# Fitting a minibinder to the sigma factor SigS

The target is the RNA polymerase sigma factor SigS from Macrococcus. Its binding site mixes aromatic and aliphatic side chains with charged ones, many of them arginines and lysines. A partner must cover nonpolar surface while paying for any water it strips from the charges nearby. Here a 70-residue helical minibinder meets that problem through successive edits, each made on the current lead, the best design so far. All structures and binding effects described are computed, and none has been measured.

Target sequence: MFEEWKTRYDRMIYHLLHQYHITYDFDEYYQLALIKLWEIHESFDPTRTAHQDQFVYMKLKFSIIDELRKRIKYKERYHPVTDEVLIPLLDCTEEPVAFLIEELAVSLTDNELLWLKYALLGYTIEEIAGMSDRSPSAVKRWRKCAREKLRLNDNFTFKSVQ

Starting binder sequence: SLAKALKKFLHYSPNSDDENDEEVLAFFKDTMEMLSQGEISVEFAVDILSEEFGIKPEDLIEVIDEYFKN

Computed backbone of the complex, before any changes:
């Protein structure tokens, strides 16, 4: 029953934790993922999905993202002047997101790129505003401008072929 | 590439301030990464993205194709 699911999804949990570069708190996040897997097991309805593995993966993934957000929020509440905690996160330049940022740098301002980087990593507007020492309204303007530019991605033009 | 797929995804997405764009973008990126690792099917990803964001499945197929194109 649940032990069967635990054996089946163990590698899925490891993969998810690696995807989010969880190393320092690995055992804690692994235990939290097991709790989430148990919750999924208890509520799983095989009549609603034919792909148990895909459903489990998505639910576990969102749970891990939510836990990452919660820990950032608690750190900000206890250490409101601790910009140093956020700076190491900004220093991760070798991630796939970093390659995306380089590709888009010609179109977006530095502030718009900052919003996009952290949005893709799952940070909220309020978290991004705190990390950049700006108001949430300013970050929302970065979002709006970035989104408009990304939707206009084609330099175009008056092509009739596409 | 993720950049080209993201641009196409945003083109087809409703322009709404009701939802937090950050959650939408993170969900999209994570779904594409799951596809790239072979952990979910294209059909499943299309269904989930279509249900979550109201984008037509044929448009999402274009988005996914752009992701795997370099």
């Amino acid at each position: 029953m649940f032990e069967e699911w635990k054996t089946r999804y163990d590698r899925m949990i490891y993969h998810l934790l690696h995807q989010y570069h969880i190393t320092y708190d690995f055992d804690e996040y692994y235990q939290l993922a097991l709790i989430k897997l148990w919750e999924i097991h208890e509520s799983f309805d095989p009549t609603r999905t034919a792909h148990q593995d895909q459903f489990v993966y998505m639910k576990l993934k969102f749970s891990i993202i939510d836990e990452l957000r919660k820990r950032i929020k608690y750190k900000e509440r206890y250490h409101p002047v601790t910009d140093e905690v956020l700076i190491p996160l900004l220093d991760c330049t070798e991630e796939p997101v970093a390659f995306l940022i380089e590709e888009l740098a010609v179109s977006l301002t530095d502030n718009e790129l900052l919003w996009l980087k952290y949005a893709l990593l799952g940070y909220t507007i309020e978290e991004i505003a705190g990390m950049s020492d700006r108001s949430p309204s300013a970050v929302k303007r970065w979002r709006k401008c970035a989104r408009e530019k990304l939707r206009l991605n084609d330099n175009f033009t008056f092509k009739s072929v596409q | 590439s993720l950049a080209k797929a993201l641009k196409k995804f945003l083109h087809y997405s409703p322009n709404s301030d009701d939802e937090n764009d950050e959650e939408v973008l993170a969900f999209f990126k994570d779904t594409m990464e799951m596809l790239s690792q072979g952990e979910i099917s294209v059909e499943f990803a299309v269904d989930i993205l279509s249900e979550e964001f109201g984008i037509k499945p044929e448009d999402l197929i274009e988005v996914i194709d752009e992701y795997f194109k370099n």

At the start, binder helix 1 lies against target L100, L104, L116 and L150, and the following loop hydrogen-bonds to target R151. Helix 2 runs from target W115, R143 and R147 to target Y57, M58 and F62. Helix 3 rests on target Q54, F55 and M58.

## Trial 1: E22D and A26K

With E22D and A26K in helix 2, the variant ranks lower than the starting design. Binder E22 originally hydrogen-bonds to target W115 and forms a salt bridge with R143, while binder A26 grazes target A119, L120 and G122. The variant cannot be placed reliably on the target, so its contacts are unknown. A shorter acid may reach poorly, or lysine may crowd the space around the alanine. Neither edit is kept.

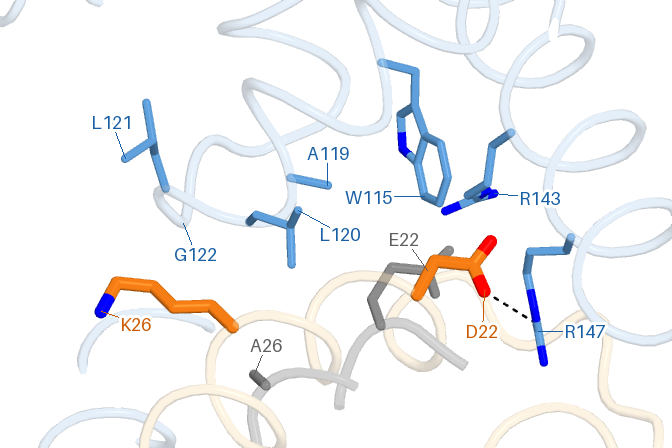
Binder edits E22D and A26K near target W115, A119, L120 and R143, with old side chains gray, new ones orange and target residues blue. In every panel, a dashed line is a polar contact in that particular model; the description keeps to bonds found in a majority of the models.

## Trial 2: D21L

The helix 2 edit D21L brings a large predicted gain in affinity. The binder's aspartate lies against target R143 and R147, pairing with the charge of R147. Leucine gives up that salt bridge, stays against both arginines and also reaches target W115. Elsewhere, binder L6 gains contact with target L120.

An arginine offers a hydrocarbon stem as well as a charge. Covering two such stems and a tryptophan ring is probably worth more here than an ion pair that competes with water. This variant becomes the current lead.

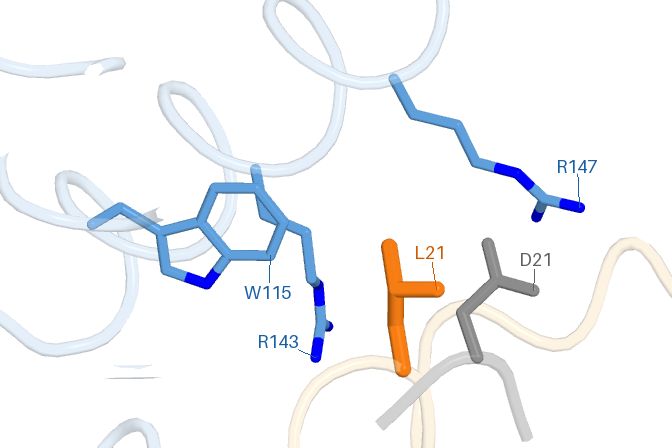
Binder edit D21L beside target W115, R143 and R147.

## Trial 3: N15E and F28W

Combining N15E in the first loop with F28W in helix 2 is predicted to destabilize the complex greatly. In the current lead, binder N15 only brushes target R147, and binder F28 has no consistent target partner. The variant yields no trustworthy binding geometry, so contacts cannot explain the loss. Tryptophan might disturb the binder's own packing, but the two effects are not separated. Both edits are dropped.

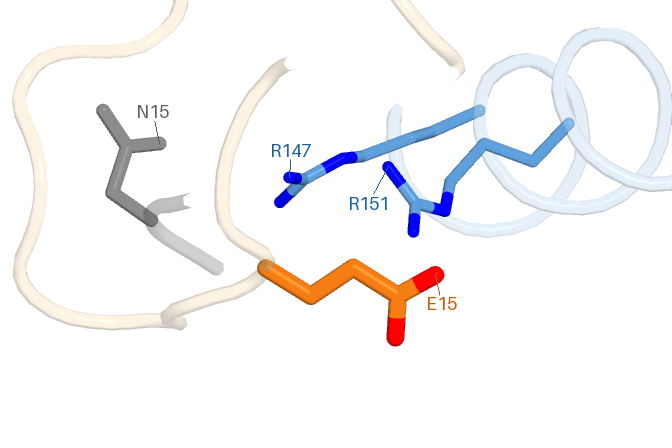
Binder edit N15E near target R147 and R151, with the variant superimposed on the earlier design's pose.

## Trial 4: S13L, D30V and E51Y

Predicted affinity increases when S13L, D30V and E51Y are made together. In helix 3, binder E51 has no stable target contact, whereas Y51 lies against target D45, R48, T49 and F55 and makes backbone-mediated hydrogen bonds with D45 and R48. In helix 2, D30V exchanges a hydrogen bond to target Q19 for nonpolar contact with F62 and I65. The loop edit S13L merely moves a glancing contact from target R151 to R147.

Binder A26 also gains target F62, and binder P14 and E39 gain hydrogen bonds to target R147 and Y57, respectively, although binder I40 leaves target M58. Tyrosine and valine plausibly help by covering nonpolar surface, but neither is isolated. All three edits enter the current lead.

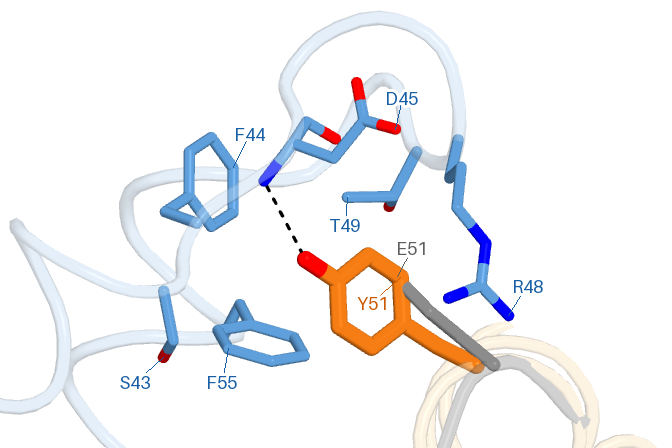
Binder edit E51Y among target D45, R48, T49 and F55, with the old binder superimposed on the new pose.

## Trial 5: K29E, F44E and Y51E

The variant carrying K29E, F44E and Y51E ranks far lower. Binder F44 rests on target H51, Q54, F55 and M58, but E44 only skims H51 and Q54. Reverting binder Y51 reduces its network to a faint contact with target R48. Binder E29 loses target V97, keeps L120 and forms a salt bridge with K61.

Binder T31 and M34 also lose target M58, while binder V30 picks up target Y57, M58 and K61. The new contacts apparently cannot repay the replacement of two rings by strongly hydrated carboxylates, though each edit's share is unknown. The current lead stands.

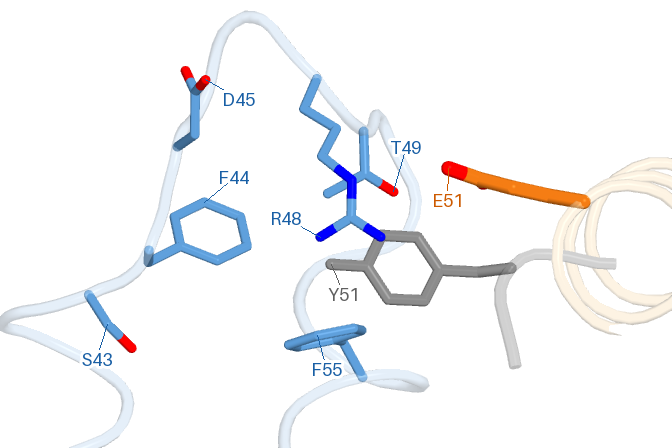
Binder edit Y51E beside target D45, R48, T49 and F55.

## Trial 6: K7E, E43L and D47E

Together, K7E, E43L and D47E are predicted to diminish binding sharply. In helix 1, binder E7 retains the lysine's contacts with target L104 and L150 and adds N153. In helix 3, E43L removes a marginal contact with target H51. D47E preserves a hydrogen bond to target T49 and adds others to H51 and the A50 backbone. These contacts do not account for the loss, a reminder that extra modelled hydrogen bonds need not improve a design. The edits are discarded.

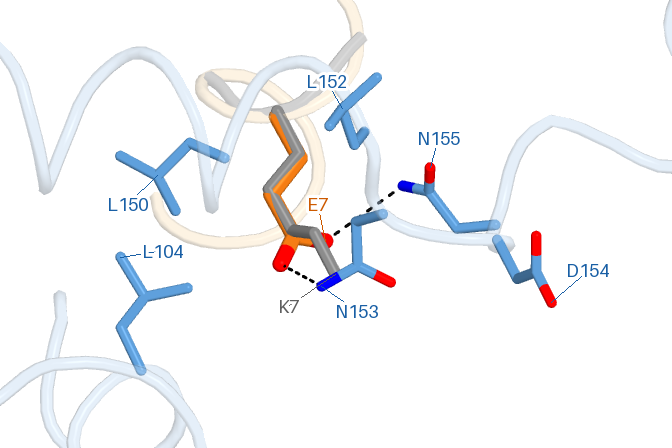
Binder edit K7E near target L104, L150 and N153.

## Trial 7: N15W

On its own, N15W causes a large predicted loss of affinity. In the current lead, binder N15 lies against target R151 and hydrogen-bonds to it. Tryptophan abandons both interactions and settles on target R147. Helix 1 changes too: binder L2 moves from target L100 to P96, and binder L6 and K7 lose target L120 and L104, respectively. A bulky ring in this loop may both remove a polar anchor and unsettle the neighboring helix. Asparagine stays.

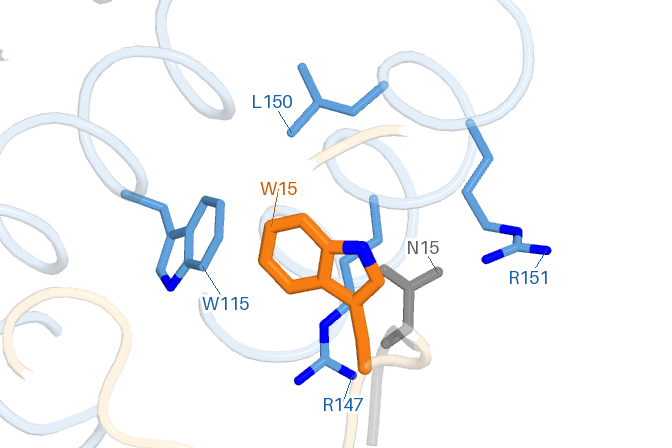
Binder edit N15W near target R147 and R151, with the old binder superimposed on the new pose.

## Trial 8: E23K and F44I

The pair E23K and F44I is predicted to boost binding. Binder K23 grazes target F62, as the glutamate does, and also comes just within reach of D66. Binder I44 keeps target H51 and Q54 but gives up F55 and M58. Target M58 gains binder I40 as a neighbor and loses binder F27.

The contacts offer no clear cause. Lysine may suit the acidic neighborhood of target D66, though no salt bridge appears, or isoleucine may let the helices settle more comfortably. Both edits pass into the current lead.

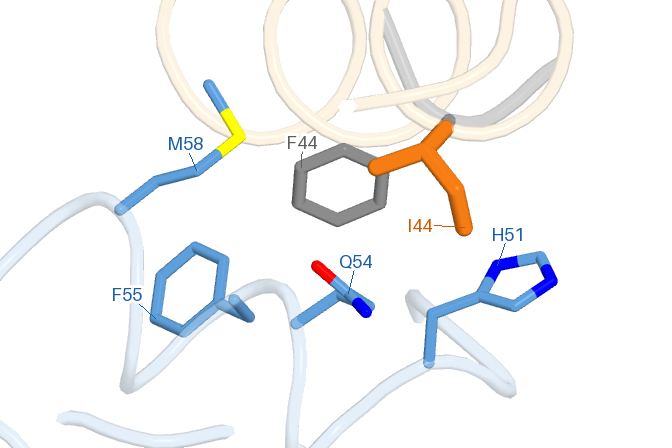
Binder edit F44I beside target H51, Q54, F55 and M58.

## Trial 9: M34D and I48V

With M34D and I48V, predicted affinity is essentially unchanged. Binder M34 touches target Y57, M58 and K61; aspartate loses Y57 but adds a salt bridge to K61. Binder V48 reaches target F55 and M58 just as isoleucine does. Among other shifts, binder F27 replaces T31 against target M58, and binder E39 loses its hydrogen bond to target Y57. The new ion pair may offset what is lost. Neither edit is adopted.

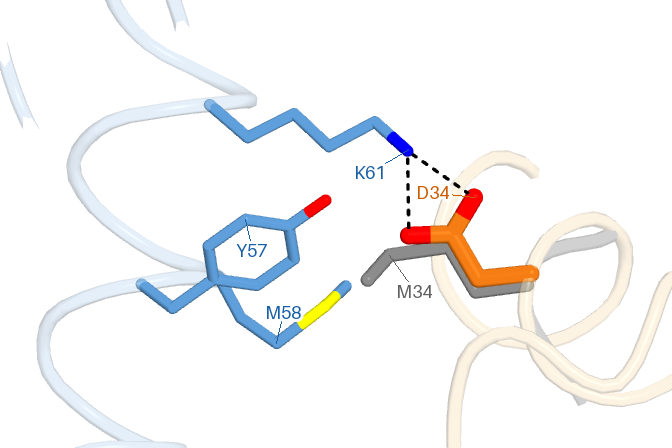
Binder edit M34D beside target Y57, M58 and K61.

## Trial 10: T31V

The T31V variant ranks lower than the current lead. This helix 2 edit replaces a hydroxyl with a methyl group, and both residues contact target M58. The differences are distant: the binder's first residues gain contacts with target P96, L100 and E103, while binder L6 and K7 lose target L120 and L104, and binder S16 loses a backbone hydrogen bond to target R147. Local contacts leave the preference unexplained, and threonine is retained.

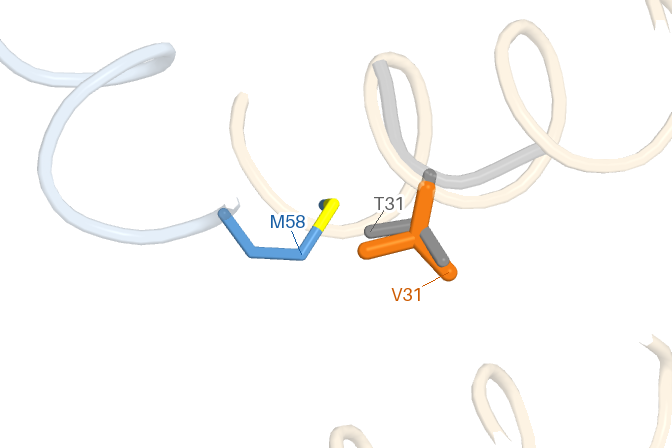
Binder edit T31V next to target M58.

## Trial 11: L25F

Predicted affinity decreases steeply with L25F in helix 2. Binder L25 touches target W115, and phenylalanine extends that contact to L116 and L120. However, target R147 loses both its contact with binder L21 and its backbone hydrogen bond with binder S16. The larger, more rigid ring may act as a wedge, touching more surface itself while loosening the adjacent interface. The edit is not carried forward.

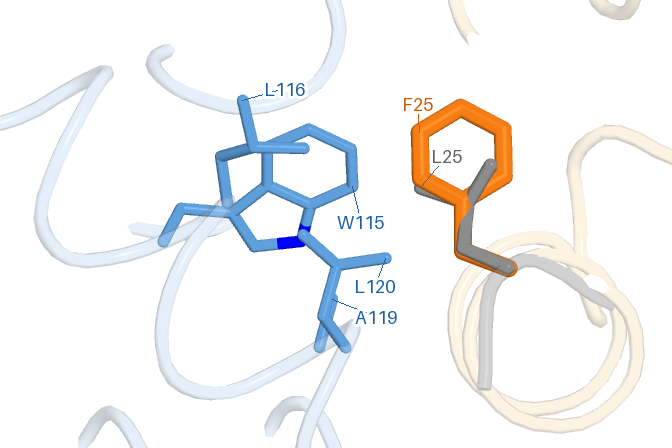
Binder edit L25F among target W115, L116, A119 and L120.

## Trial 12: N15E, L25M and M34E

A variant with N15E, L25M and M34E ranks about level with the current lead. Binder E15 turns a contact with target R151 into a salt bridge. Binder M25 keeps target W115 and adds L116, while binder E34 hydrogen-bonds to target Y57 and pairs with K61. In exchange, binder S16 and E39 lose their hydrogen bonds to target R147 and Y57, and binder K7 leaves target L104.

Gains and losses may cancel. Flexible methionine seems easier to accommodate than phenylalanine, and the tolerance of N15E here casts suspicion on F28W in trial 3, although the backgrounds differ. The current lead is unchanged.

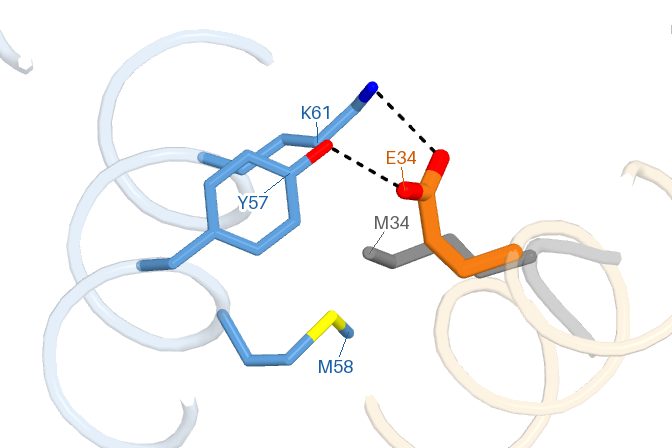
Binder edit M34E beside target Y57, M58 and K61.

## Trial 13: L6I and F27V

Making L6I and F27V together gives a large predicted loss. Binder residue 6 still touches target L120, and binder residue 27 still touches target F62. Only the backbone hydrogen bond between binder S16 and target R147 disappears, which hardly explains so large an effect. Both new residues branch at the beta carbon, which tends to disfavor helices, and valine is much smaller than phenylalanine. Either feature could contribute, and both edits are set aside.

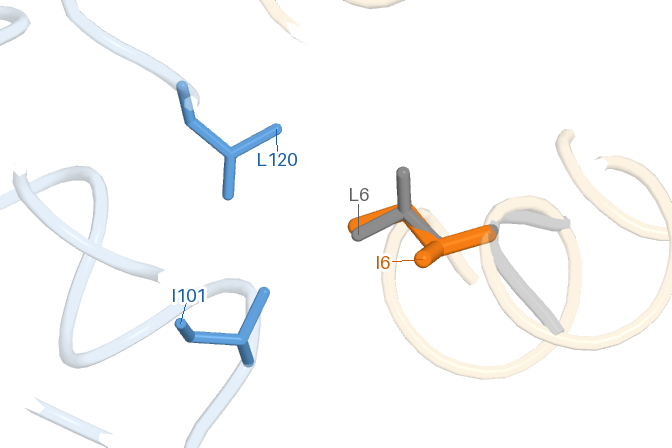
Binder edit L6I near target I101 and L120.

## Trial 14: E22D

Made alone, E22D is predicted to destabilize the complex. The binder's aspartate keeps the hydrogen bond to target W115, the salt bridge with R143 and the contact with I125. It loses the glutamate's close packing against W115, A119 and R143. The extra methylene therefore seems to matter for filling the site, even when the charge can still reach its partner. This edit may also account for some of the loss in trial 1. Glutamate remains.

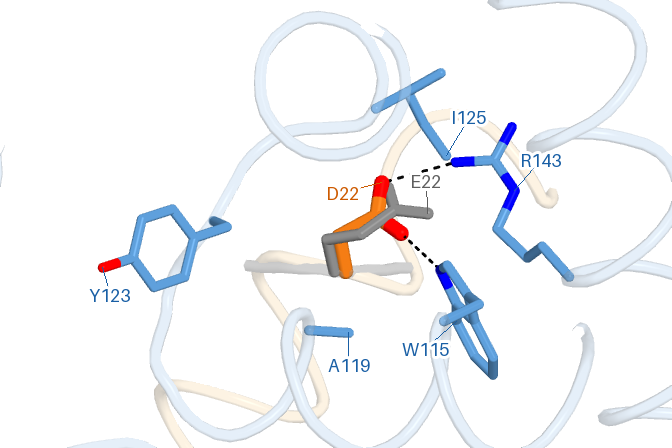
Binder edit E22D among target W115, A119, I125 and R143.

## Trial 15: D18E and V30G

The combination of D18E and V30G ranks lower. In the loop, binder E18 keeps a backbone hydrogen bond to target R143 but lacks the aspartate's packing there and its salt bridge with R147. Binder G30 only brushes target F62, where valine covers both F62 and I65. Binder A26 also loses target F62, and binder S16 its bond to target R147. A misplaced charge, uncovered nonpolar surface and glycine's flexibility within a helix are all plausible causes. Neither edit is kept.

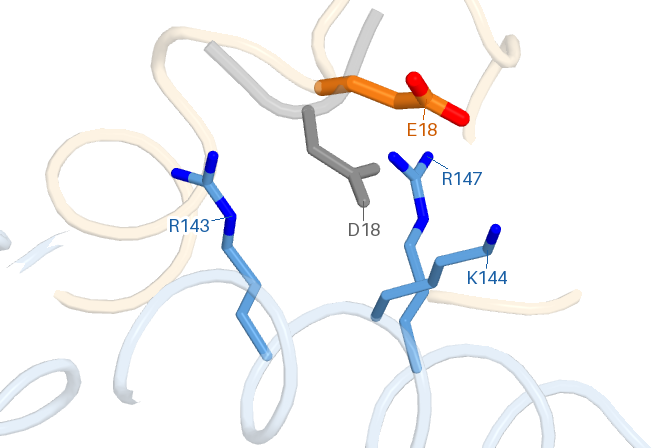
Binder edit D18E near target R143, K144 and R147.

## Trial 16: A3I and Y51E

Pairing A3I with Y51E is predicted to diminish binding greatly. Binder I3 keeps target L104 and trades E103 for L100. Binder E51 retains none of the tyrosine's interactions with target D45, R48, T49 and F55. The whole binder shifts, and its L6, K7 and V30 lose target L120, L104 and F62, respectively. Both variants containing Y51E fare very poorly, suggesting that the tyrosine is an anchor, although it is never edited alone. The current lead holds.

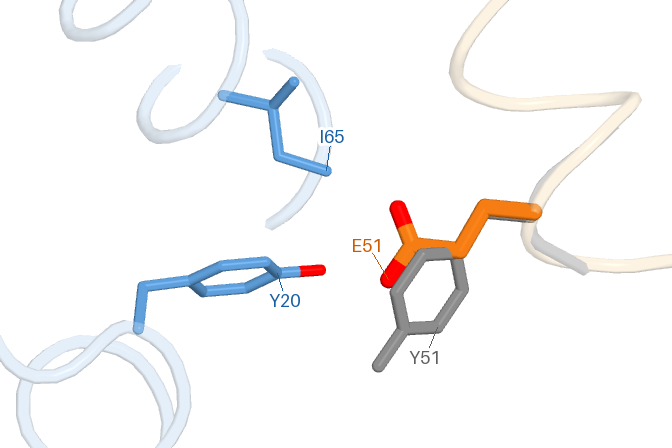
Binder edit Y51E with target Y20 and I65, the old binder being superimposed on the new pose.

## The resulting design

The best design overall is the one from trial 8, carrying S13L, D21L, E23K, D30V, F44I and E51Y. It ranks far higher than the start, and its interface is predicted with confidence.

Final binder sequence: SLAKALKKFLHYLPNSDDENLEKVLAFFKVTMEMLSQGEISVEIAVDILSYEFGIKPEDLIEVIDEYFKN

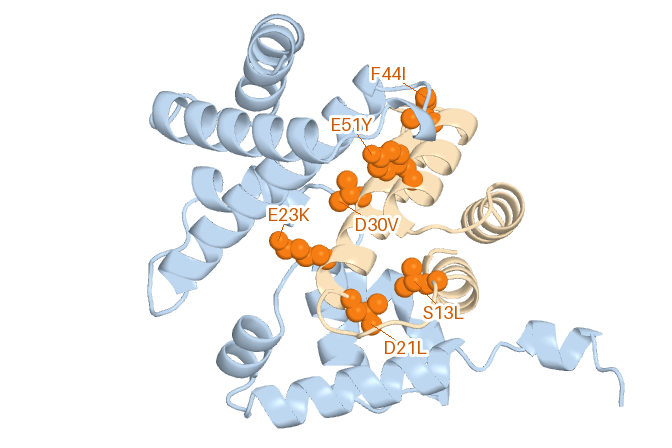
The whole final complex, with the target pale blue, the binder pale orange and side chains that differ from the start as orange spheres.

## What SigS wants from a binder

The clearest predicted preferences, each from a single edit, center on target W115, R143 and R147. Here the predictions favor leucine at binder position 21, the full length of glutamate at 22, and leucine over phenylalanine at 25. In the preceding loop, they favor a modest polar residue at 15 facing target R151 and, less certainly, aspartate at 18 facing R147.

Along target F55, M58, F62 and I65, the evidence comes mostly from combined edits. The favored binder has tyrosine at 51, valine at 30, phenylalanine at 27 and isoleucine at 44, the last adopted together with lysine at 23. Threonine outranks valine at 31, while position 34 appears to accept methionine or an acid beside target K61.

The predictions argue against large rings at binder positions 15 and 25 and a shortened acid at 22. More tentatively, they disfavor carboxylates at 44 and 51 and glycine at 30. Although the site is rich in positive charge, they favor well-fitted nonpolar contact with a few precisely placed acids over simply adding negative charge.